Biochemist: The target is the DUF7480 domain-containing protein from Enterobacteriaceae, possibly one domain of it, and the binder is a nanobody. Each chain is numbered sequentially as shown.
Target sequence: MSRKGNDVCMSIHDARDYQPADMGINLRGTPPKEKEFSFSPDLKIVDGALCIPPSYYHFMDGNKYIVEFALHSENNKDEPRNYVVGIGINNTQVYNFPLSDREISRPYGSIDVSE
Starting nanobody: QVQLVESGGGSVQAGGSLRLSCAASGNTSSLKPVGWFRQAPGKEREGVAALRLRGGILYYADSVKGRFTVSLDNAKNTVYLQMNSLKPEDTALYYCAADEHFNLNWLLRPDFYDYWGQGTQVTVSA

The predicted pose of the binder on its target:
Amino acid sequence: MSRKGNDVCMSIHDARDYQPADMGINLRGTPPKEKEFSFSPDLKIVDGALCIPPSYYHFMDGNKYIVEFALHSENNKDEPRNYVVGIGINNTQVYNFPLSDREISRPYGSIDVSE
Amino acid sequence: QVQLVESGGGSVQAGGSLRLSCAASGNTSSLKPVGWFRQAPGKEREGVAALRLRGGILYYADSVKGRFTVSLDNAKNTVYLQMNSLKPEDTALYYCAADEHFNLNWLLRPDFYDYWGQGTQVTVSA
């Protein structure tokens, strides 16, 4: 996580042809059914970086956010990549914070059925 | 008021194929995801695959990737689950589910979904 000018940027390892398909930015603590997501967001990965400009979303100082997004590849249509990142703003500085297991849900994850 | 009806279940030998259907009726314009779930005897219900109705983004559990395919027929308000290379461990009661809300990271979680079908049995013999 970094701030590039007024943008909040994330490094995407091995991006290839993956680009954002879904994006959700919500205050930490927002219930799952109250979260907002944009489909086909007007965002691009450029040189392995996904940057969020203030015109897309205004991150306010003193708040903690959960940024969730799916990357889609035309060459691997059944292999979207999902990311969940905790992003805080303190005195204009961007920092990561750890998420709980309940905050890191996995669309592809196994549900533990061994009881 | 949304109603979901699964069909297409049955018995098949290992290596075979089946196609399940989930027909949606009622006030379906507000639905955002459709998910397929399954429950084997003595096990918890687990997510199998999901589809965002608008935009067509597909999500699969690791255990079914490459074998199962989800598709949508908008004209019939019907979502399909094509199951190929079936294994005995795929034996389960299969459900479709839908919700009026979307959450990317909860698509394969049964407790996210409010609307459920009654299920259709799939049995795969060795």
């Amino acid at each position: 996580m970094s701030r590039k000018g007024n943008d909040v940027c994330m490094s995407i390892h091995d991006a290839r042809d993956y680009q954002p398909a879904d994006m959700g930015i919500n205050l930490r603590g927002t219930p799952p059914k109250e979260k907002e997501f944009s489909f086909s967001p007007d965002l691009k990965i450029v040189d392995g970086a996904l940057c969020i400009p203030p015109s897309y979303y205004h991150f306010m100082d003193g708040n903690k956010y959960i940024v969730e997004f799916a990357l889609h590849s035309e060459n691997n249509k059944d292999e979207p990549r999902n990311y969940v990142v905790g992003i805080g703003i303190n005195n204009t500085q961007v920092y990561n914070f750890p998420l709980s297991d309940r905050e890191i849900s996995r669309p592809y994850g196994s549900i533990d059925v061994s009881e | 008021q949304v109603q979901l009806v699964e069909s297409g279940g049955g018995s098949v030998q290992a290596g075979g194929s089946l196609r399940l259907s989930c027909a949606a009726s009622g006030n379906t314009s507000s639905l955002k995801p459709v998910g397929w779930f399954r429950q084997a005897p003595g096990k918890e219900r687990e997510g199998v695959a999901a589809l965002r109705l608008r935009g067509g983004i597909l999500y699969y559990a690791d255990s079914v990737k490459g074998r199962f395919t989800v598709s949508l027929d908008n004209a019939k308000n019907t979502v399909y689950l094509q199951m190929n290379s079936l294994k005995p461990e795929d034996t389960a009661l299969y459900y479709c589910a839908a919700d009026e809300h979307f959450n990317l990271n909860w698509l394969l979680r049964p407790d996210f979904y409010d609307y459920w079908g009654q299920g259709t049995q799939v049995t795969v013999s060795a």
Every structure and every outcome we discuss is a computed prediction; nothing here has been measured.

Biochemist: Round one makes three mutations: Y to R at position 59 in CDR2, plus D to N at position 99 and L to F at position 104, both in CDR3. In the starting design, Y59 hydrogen-bonds to target D22 and packs against P80, D99 forms a salt bridge with target K33, and L104 sits against target F37, F69 and A70. What happens?

Structural biologist: The trio is predicted to destabilize the complex severely, so the starting design remains the working design. The model cannot place the variant reliably, so there are no new contacts to read. Losing the negative charge opposite K33 may contribute, but the three changes can't be separated.

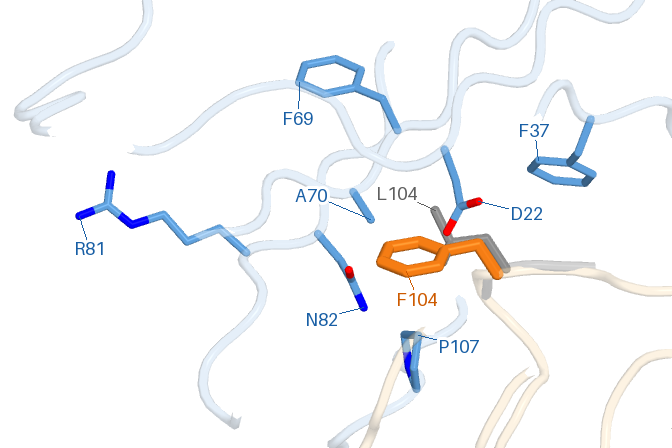
Binder L104F, with the old side chain gray, the new one orange and the target blue, laid onto the earlier design's pose near D22, F37, F69, A70, R81, N82 and P107. The close-ups each come from a single predicted structure, whose polar contacts are dashed; some don't hold up in repeat predictions, and the text doesn't count them.

Biochemist: Round two is F to V at position 102 in CDR3. F102 packs against target F37 and F39.

Structural biologist: It ranks far worse, and the working design stands. Again the pose is too uncertain to give contacts. Valine is smaller and has no ring, so it probably fills the space beside those two target phenylalanines poorly.

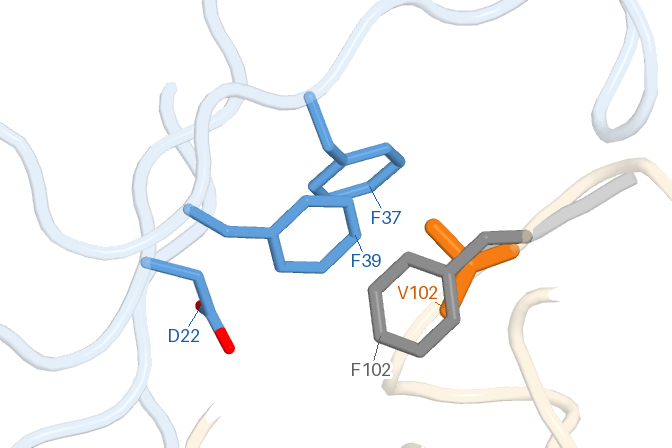
Binder F102V beside target D22, F37 and F39.

Biochemist: Round three returns to position 104, now with L to Y alone. The leucine still touches target F37, F69 and A70.

Structural biologist: Predicted binding is greatly reduced, and L104 is kept. No dependable pose emerges. Tyrosine is bulkier and brings a polar hydroxyl to a largely greasy spot, which is a plausible cause.

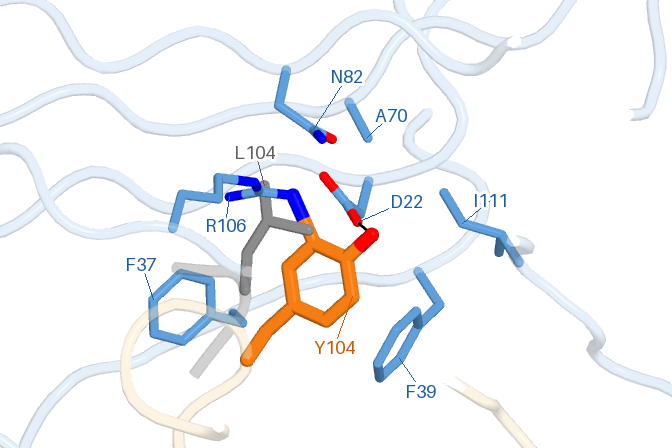
Binder L104Y with target D22, F37, F39, A70, N82, R106 and I111.

Biochemist: Round four tries L to F at position 104 by itself, so the ring comes without the hydroxyl.

Structural biologist: The calculation disfavors it, though less drastically than tyrosine, and leucine stays. F104 actually touches more of the target: D22, F37, E68, F69, A70 and N82. Meanwhile binder F102 loses its packing on F39. The larger ring may gain contacts locally at its neighbor's expense.

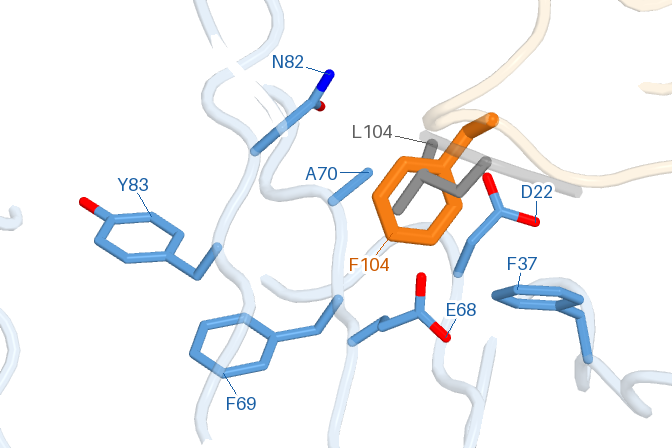
Binder L104F near target D22, F37, E68, F69, A70, N82 and Y83.

Biochemist: Round five changes three CDR3 positions: F to G at 102, N to F at 103 and N to L at 105. F102 packs on target F37 and F39. N103 packs on F37, and its side chain hydrogen-bonds to the backbone of P32. N105 hydrogen-bonds to target E68 and packs on target S105 and P107.

Structural biologist: This is predicted to diminish binding sharply; none of the three is carried forward. No trustworthy pose is available. Glycine removes the aromatic side chain at 102, and leucine cannot hydrogen-bond to E68 through its side chain, but the blame can't be divided.

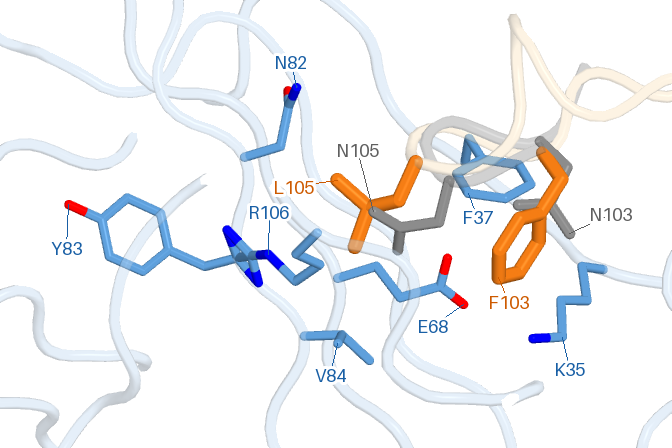
Binder N105L and N103F with target K35, F37, E68, N82, Y83, V84 and R106.

Biochemist: Round six combines R to L at position 52 and Y to M at position 59, both in CDR2, with D to E at position 99 in CDR3. R52 has a salt bridge with target D22 and packs on F39; Y59 hydrogen-bonds to D22 and packs on P80; D99 pairs with K33.

Structural biologist: It ranks far worse, leaving the working design as it was. The pose is unreliable here too. Leucine and methionine both give up polar partners for D22, a likely cost. Glutamate keeps its negative charge, so charge loss at 99 cannot be the explanation.

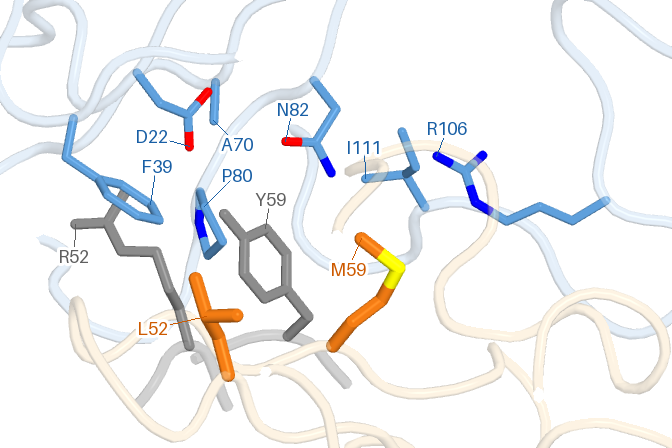
Binder Y59M and R52L near target D22, F39, A70, P80, N82, R106 and I111.

Biochemist: Round seven is L to W at position 108 in CDR3. That leucine only grazes target P107, Y108 and G109.

Structural biologist: The mutation is predicted to stabilize the complex, and W108 joins the working design. It now packs firmly on P107. A broad aromatic side chain against a proline is a reasonable explanation.

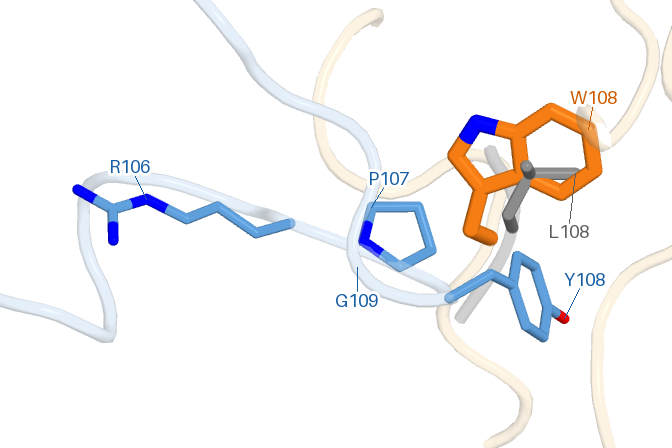
Binder L108W with target R106, P107, Y108 and G109.

Biochemist: Round eight changes D to R at position 99, N to Y at 103 and F to L at 112, all in CDR3. D99 pairs with target K33. N103 holds the P32 backbone and packs on F37. F112 packs on P32 and K33, and its own backbone hydrogen-bonds to K33.

Structural biologist: The calculation strongly disfavors the set, and all three are dropped. There is no settled pose. Arginine at 99 would put positive charge near K33, a probable problem, though the other two changes may matter as well.

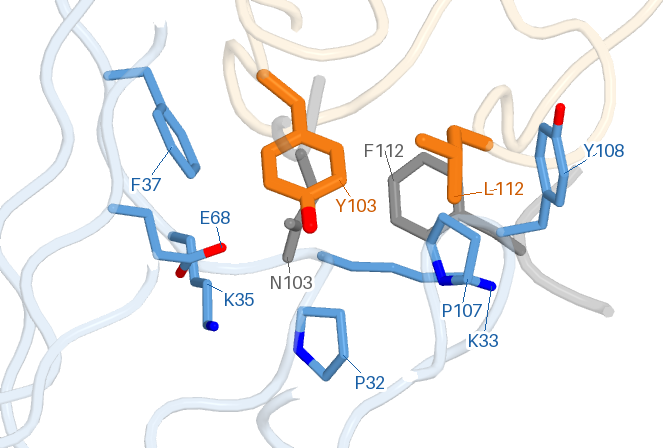
Binder N103Y and F112L with target P32, K33, K35, F37, E68, P107 and Y108.

Biochemist: Round nine pairs two CDR2 mutations, R to G at position 52 and L to R at 58, with N to S at 105 in CDR3. R52 bridges to target D22 and packs on F39, L58 makes only slight contact with P80, and N105 bonds to E68 and S105 of the target.

Structural biologist: Predicted binding is improved, and all three enter the working design. G52 scarcely meets D22, but Y59 hydrogen-bonds to it. R58 forms a salt bridge with target D78. S105 hydrogen-bonds to target E68, S105 and the backbone of E103, and packs on V84. Binder K65 loses its salt bridge with E79. The new charge pair at D78 may help, but no single change earns the credit.

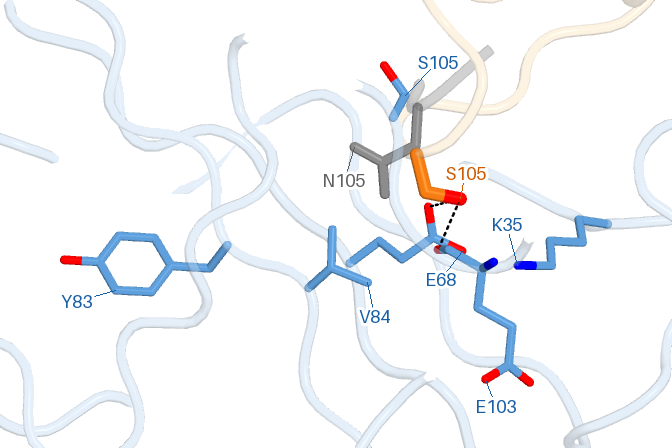
Binder N105S with target K35, E68, Y83, V84, E103 and S105.

Biochemist: Round ten is W to D at position 106 in CDR3. W106 packs on target P32 and R102, and its side chain hydrogen-bonds to the R102 backbone.

Structural biologist: Predicted binding is essentially unchanged, so the working design keeps its tryptophan. D106 has only marginal contact with P32 and target S105. Nearby, N103 trades its P32 hydrogen bond for packing on K35. The contacts don't explain why so large a swap costs so little.

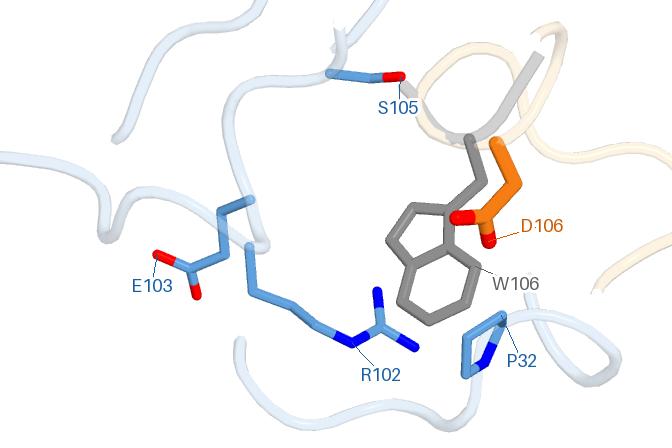
Binder W106D with target P32, R102, E103 and S105.

Biochemist: Round eleven joins L to V at position 53 and R to Y at 54, both in CDR2, with F to M at 102 in CDR3. L53 packs on target D22, F37 and F39; R54 packs on F39; F102 packs on D22 and F37.

Structural biologist: It ranks far worse, and the mutations are discarded. V53 and Y54 have no lasting target contact, while M102 shifts to F39. Reduced packing around F37 is a likely contributor, shared among the changes.

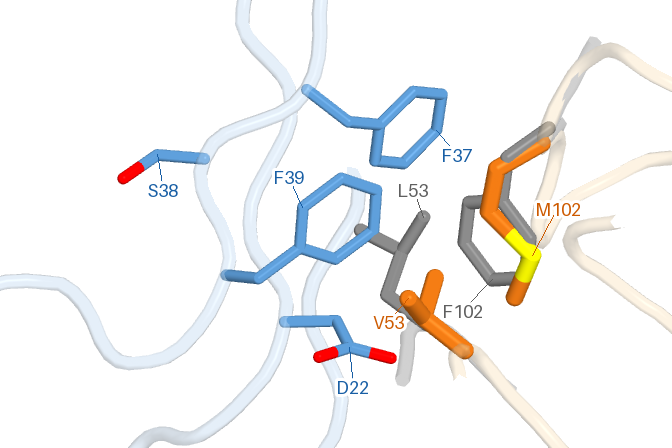
Binder F102M and L53V with target D22, F37, S38 and F39.

Biochemist: Round twelve has Y to R at position 59 in CDR2, with D to T at 99 and D to N at 114 in CDR3. Y59 bonds to target D22 and packs on A70, P80 and N82. D99 and D114 both form salt bridges with K33.

Structural biologist: The combination is predicted to destabilize the complex badly, so nothing carries over. Its pose cannot be trusted. Removing both negative charges facing K33 probably hurts, but arginine at 59 is not cleared.

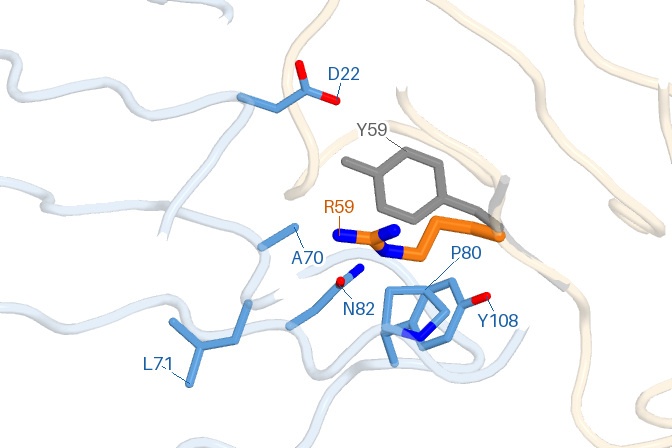
Binder Y59R, laid onto the earlier design's pose, near target D22, A70, L71, P80, N82 and Y108.

Biochemist: Round thirteen tests I to F at position 57 in CDR2, with N to L at 103 and R to I at 109 in CDR3. I57 packs on target A21, H72 and P80. N103 bonds to the P32 backbone and packs on F37. R109 packs on R102, despite the like charge, and hydrogen-bonds to the backbones of D101 and I104.

Structural biologist: Predicted binding is greatly reduced; the working design is untouched. F57 and L103 still pack on the target, but I109 makes no stable contact. Isoleucine's side chain cannot replace arginine's hydrogen bonds, a likely part of the loss.

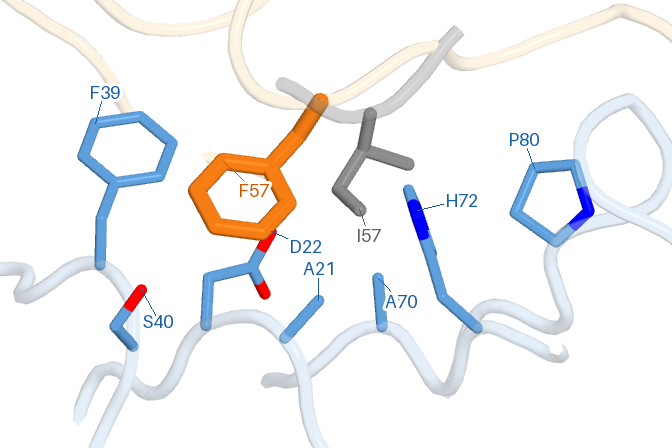
Binder I57F with target A21, D22, F39, S40, A70, H72 and P80.

Biochemist: Round fourteen is L to V at position 53 in CDR2, plus S to N at 105 and R to K at 109 in CDR3. L53 packs on D22, F37 and F39, S105 has its hydrogen bonds to E68, S105 and E103 of the target, and R109 holds the D101 and I104 backbones.

Structural biologist: The calculation disfavors this heavily, and all three are rejected. V53 keeps only F39, N105 loses the E103 bond, and K109 finds no steady partner. The R58 salt bridge with D78 disappears too. Keeping a positive charge at 109 evidently doesn't preserve arginine's contacts, though the penalty belongs to the whole set.

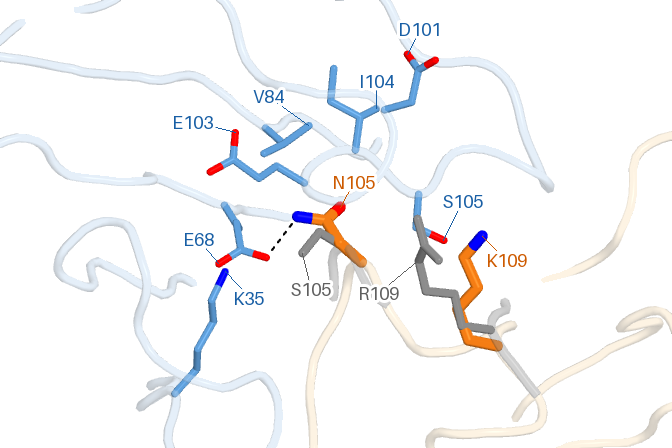
Binder S105N and R109K with target K35, E68, V84, D101, E103, I104 and S105.

Biochemist: Round fifteen is N to D at position 103 alone, where asparagine bonds to the P32 backbone and packs on F37.

Structural biologist: It ranks about level, so N103 stays. D103 gains a salt bridge with target K35 but sits near the like charge of E68. Those effects may offset each other.

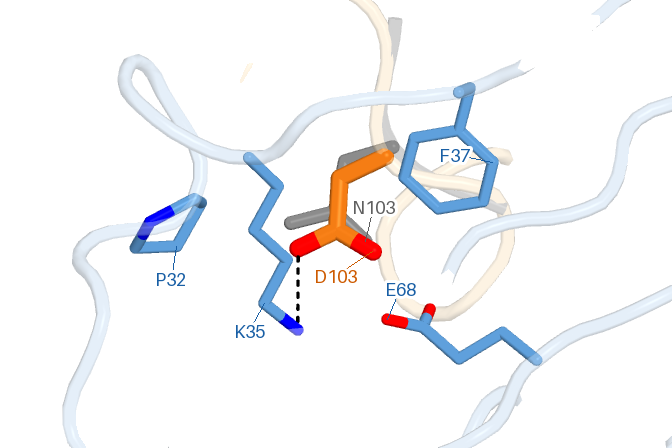
Binder N103D with target P32, K35, F37 and E68.

Biochemist: Round sixteen combines L to I at position 53 and I to H at 57 in CDR2 with F to E at 112 in CDR3. L53 packs on D22, F37 and F39, I57 on A21, H72 and P80, and F112 on P32 and K33.

Structural biologist: It is predicted to diminish binding drastically, and the working design holds. No convincing pose appears. Histidine and glutamate put polar groups where greasy side chains pack, a possible cause that can't be assigned to either one.

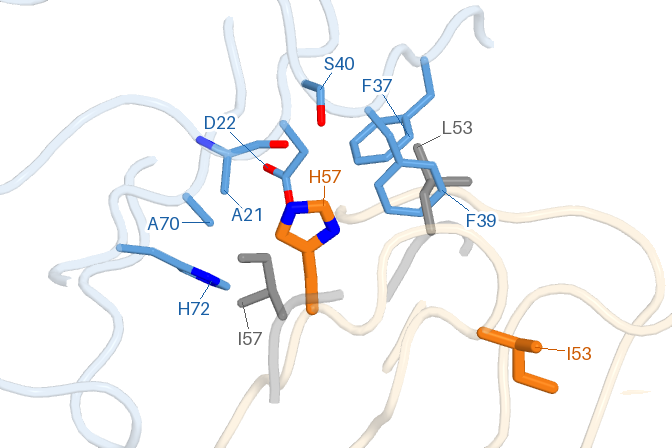
Binder I57H and L53I with target A21, D22, F37, F39, S40, A70 and H72.

Biochemist: Round seventeen is L to F at position 107 in CDR3. L107 makes only faint contact with target S105 and Y108.

Structural biologist: Predicted binding falls steeply, and leucine remains. F107 just brushes N82, while Y59 loses its D22 hydrogen bond and Y60 its bond to D78. The added bulk may disturb these neighbors; direct contacts at 107 don't account for the drop.

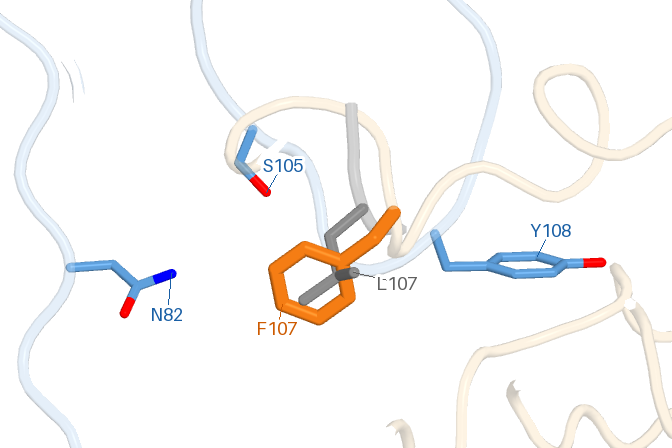
Binder L107F with target N82, S105 and Y108.

Biochemist: Which design is best overall?

Structural biologist: The one from round nine, carrying R52G, L58R, N105S and L108W. It ranks far better than the starting design.
Final nanobody: QVQLVESGGGSVQAGGSLRLSCAASGNTSSLKPVGWFRQAPGKEREGVAALGLRGGIRYYADSVKGRFTVSLDNAKNTVYLQMNSLKPEDTALYYCAADEHFNLSWLWRPDFYDYWGQGTQVTVSA

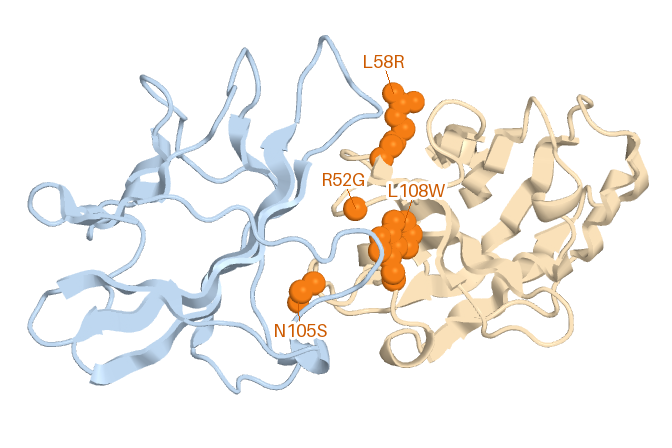
The whole final complex, target pale blue and binder pale orange, with side chains that differ from the start as orange spheres.

Biochemist: So what does this target want from a binder?

Structural biologist: The predictions favor a greasy core against F37, F39 and A70 of the target. Position 102 needs phenylalanine: valine alone fails, as do sets containing glycine or methionine. Position 104 wants leucine, since phenylalanine is worse and tyrosine much worse. Leucine also looks best kept at 107, and tryptophan at 108 suits P107.

Biochemist: And the polar and charged positions?

Structural biologist: Here the evidence is mostly from combinations. Acids at 99 and 114 face K33, though even glutamate at 99 appears in a failed set. Arginine at 58 can pair with D78, tyrosine at 59 can bond to D22, and a small polar serine at 105 suits the area around E68. Arginine at 109 seems worth keeping, as do L53, I57 and F112, but none of these has been tested alone. Positions 103 and 106 each tolerate aspartate.

Biochemist: What should be avoided?

Structural biologist: Extra bulk at 104 or 107, and a shrunken side chain at 102. More contacts alone are no guide: phenylalanine at 104 gains several and still ranks worse.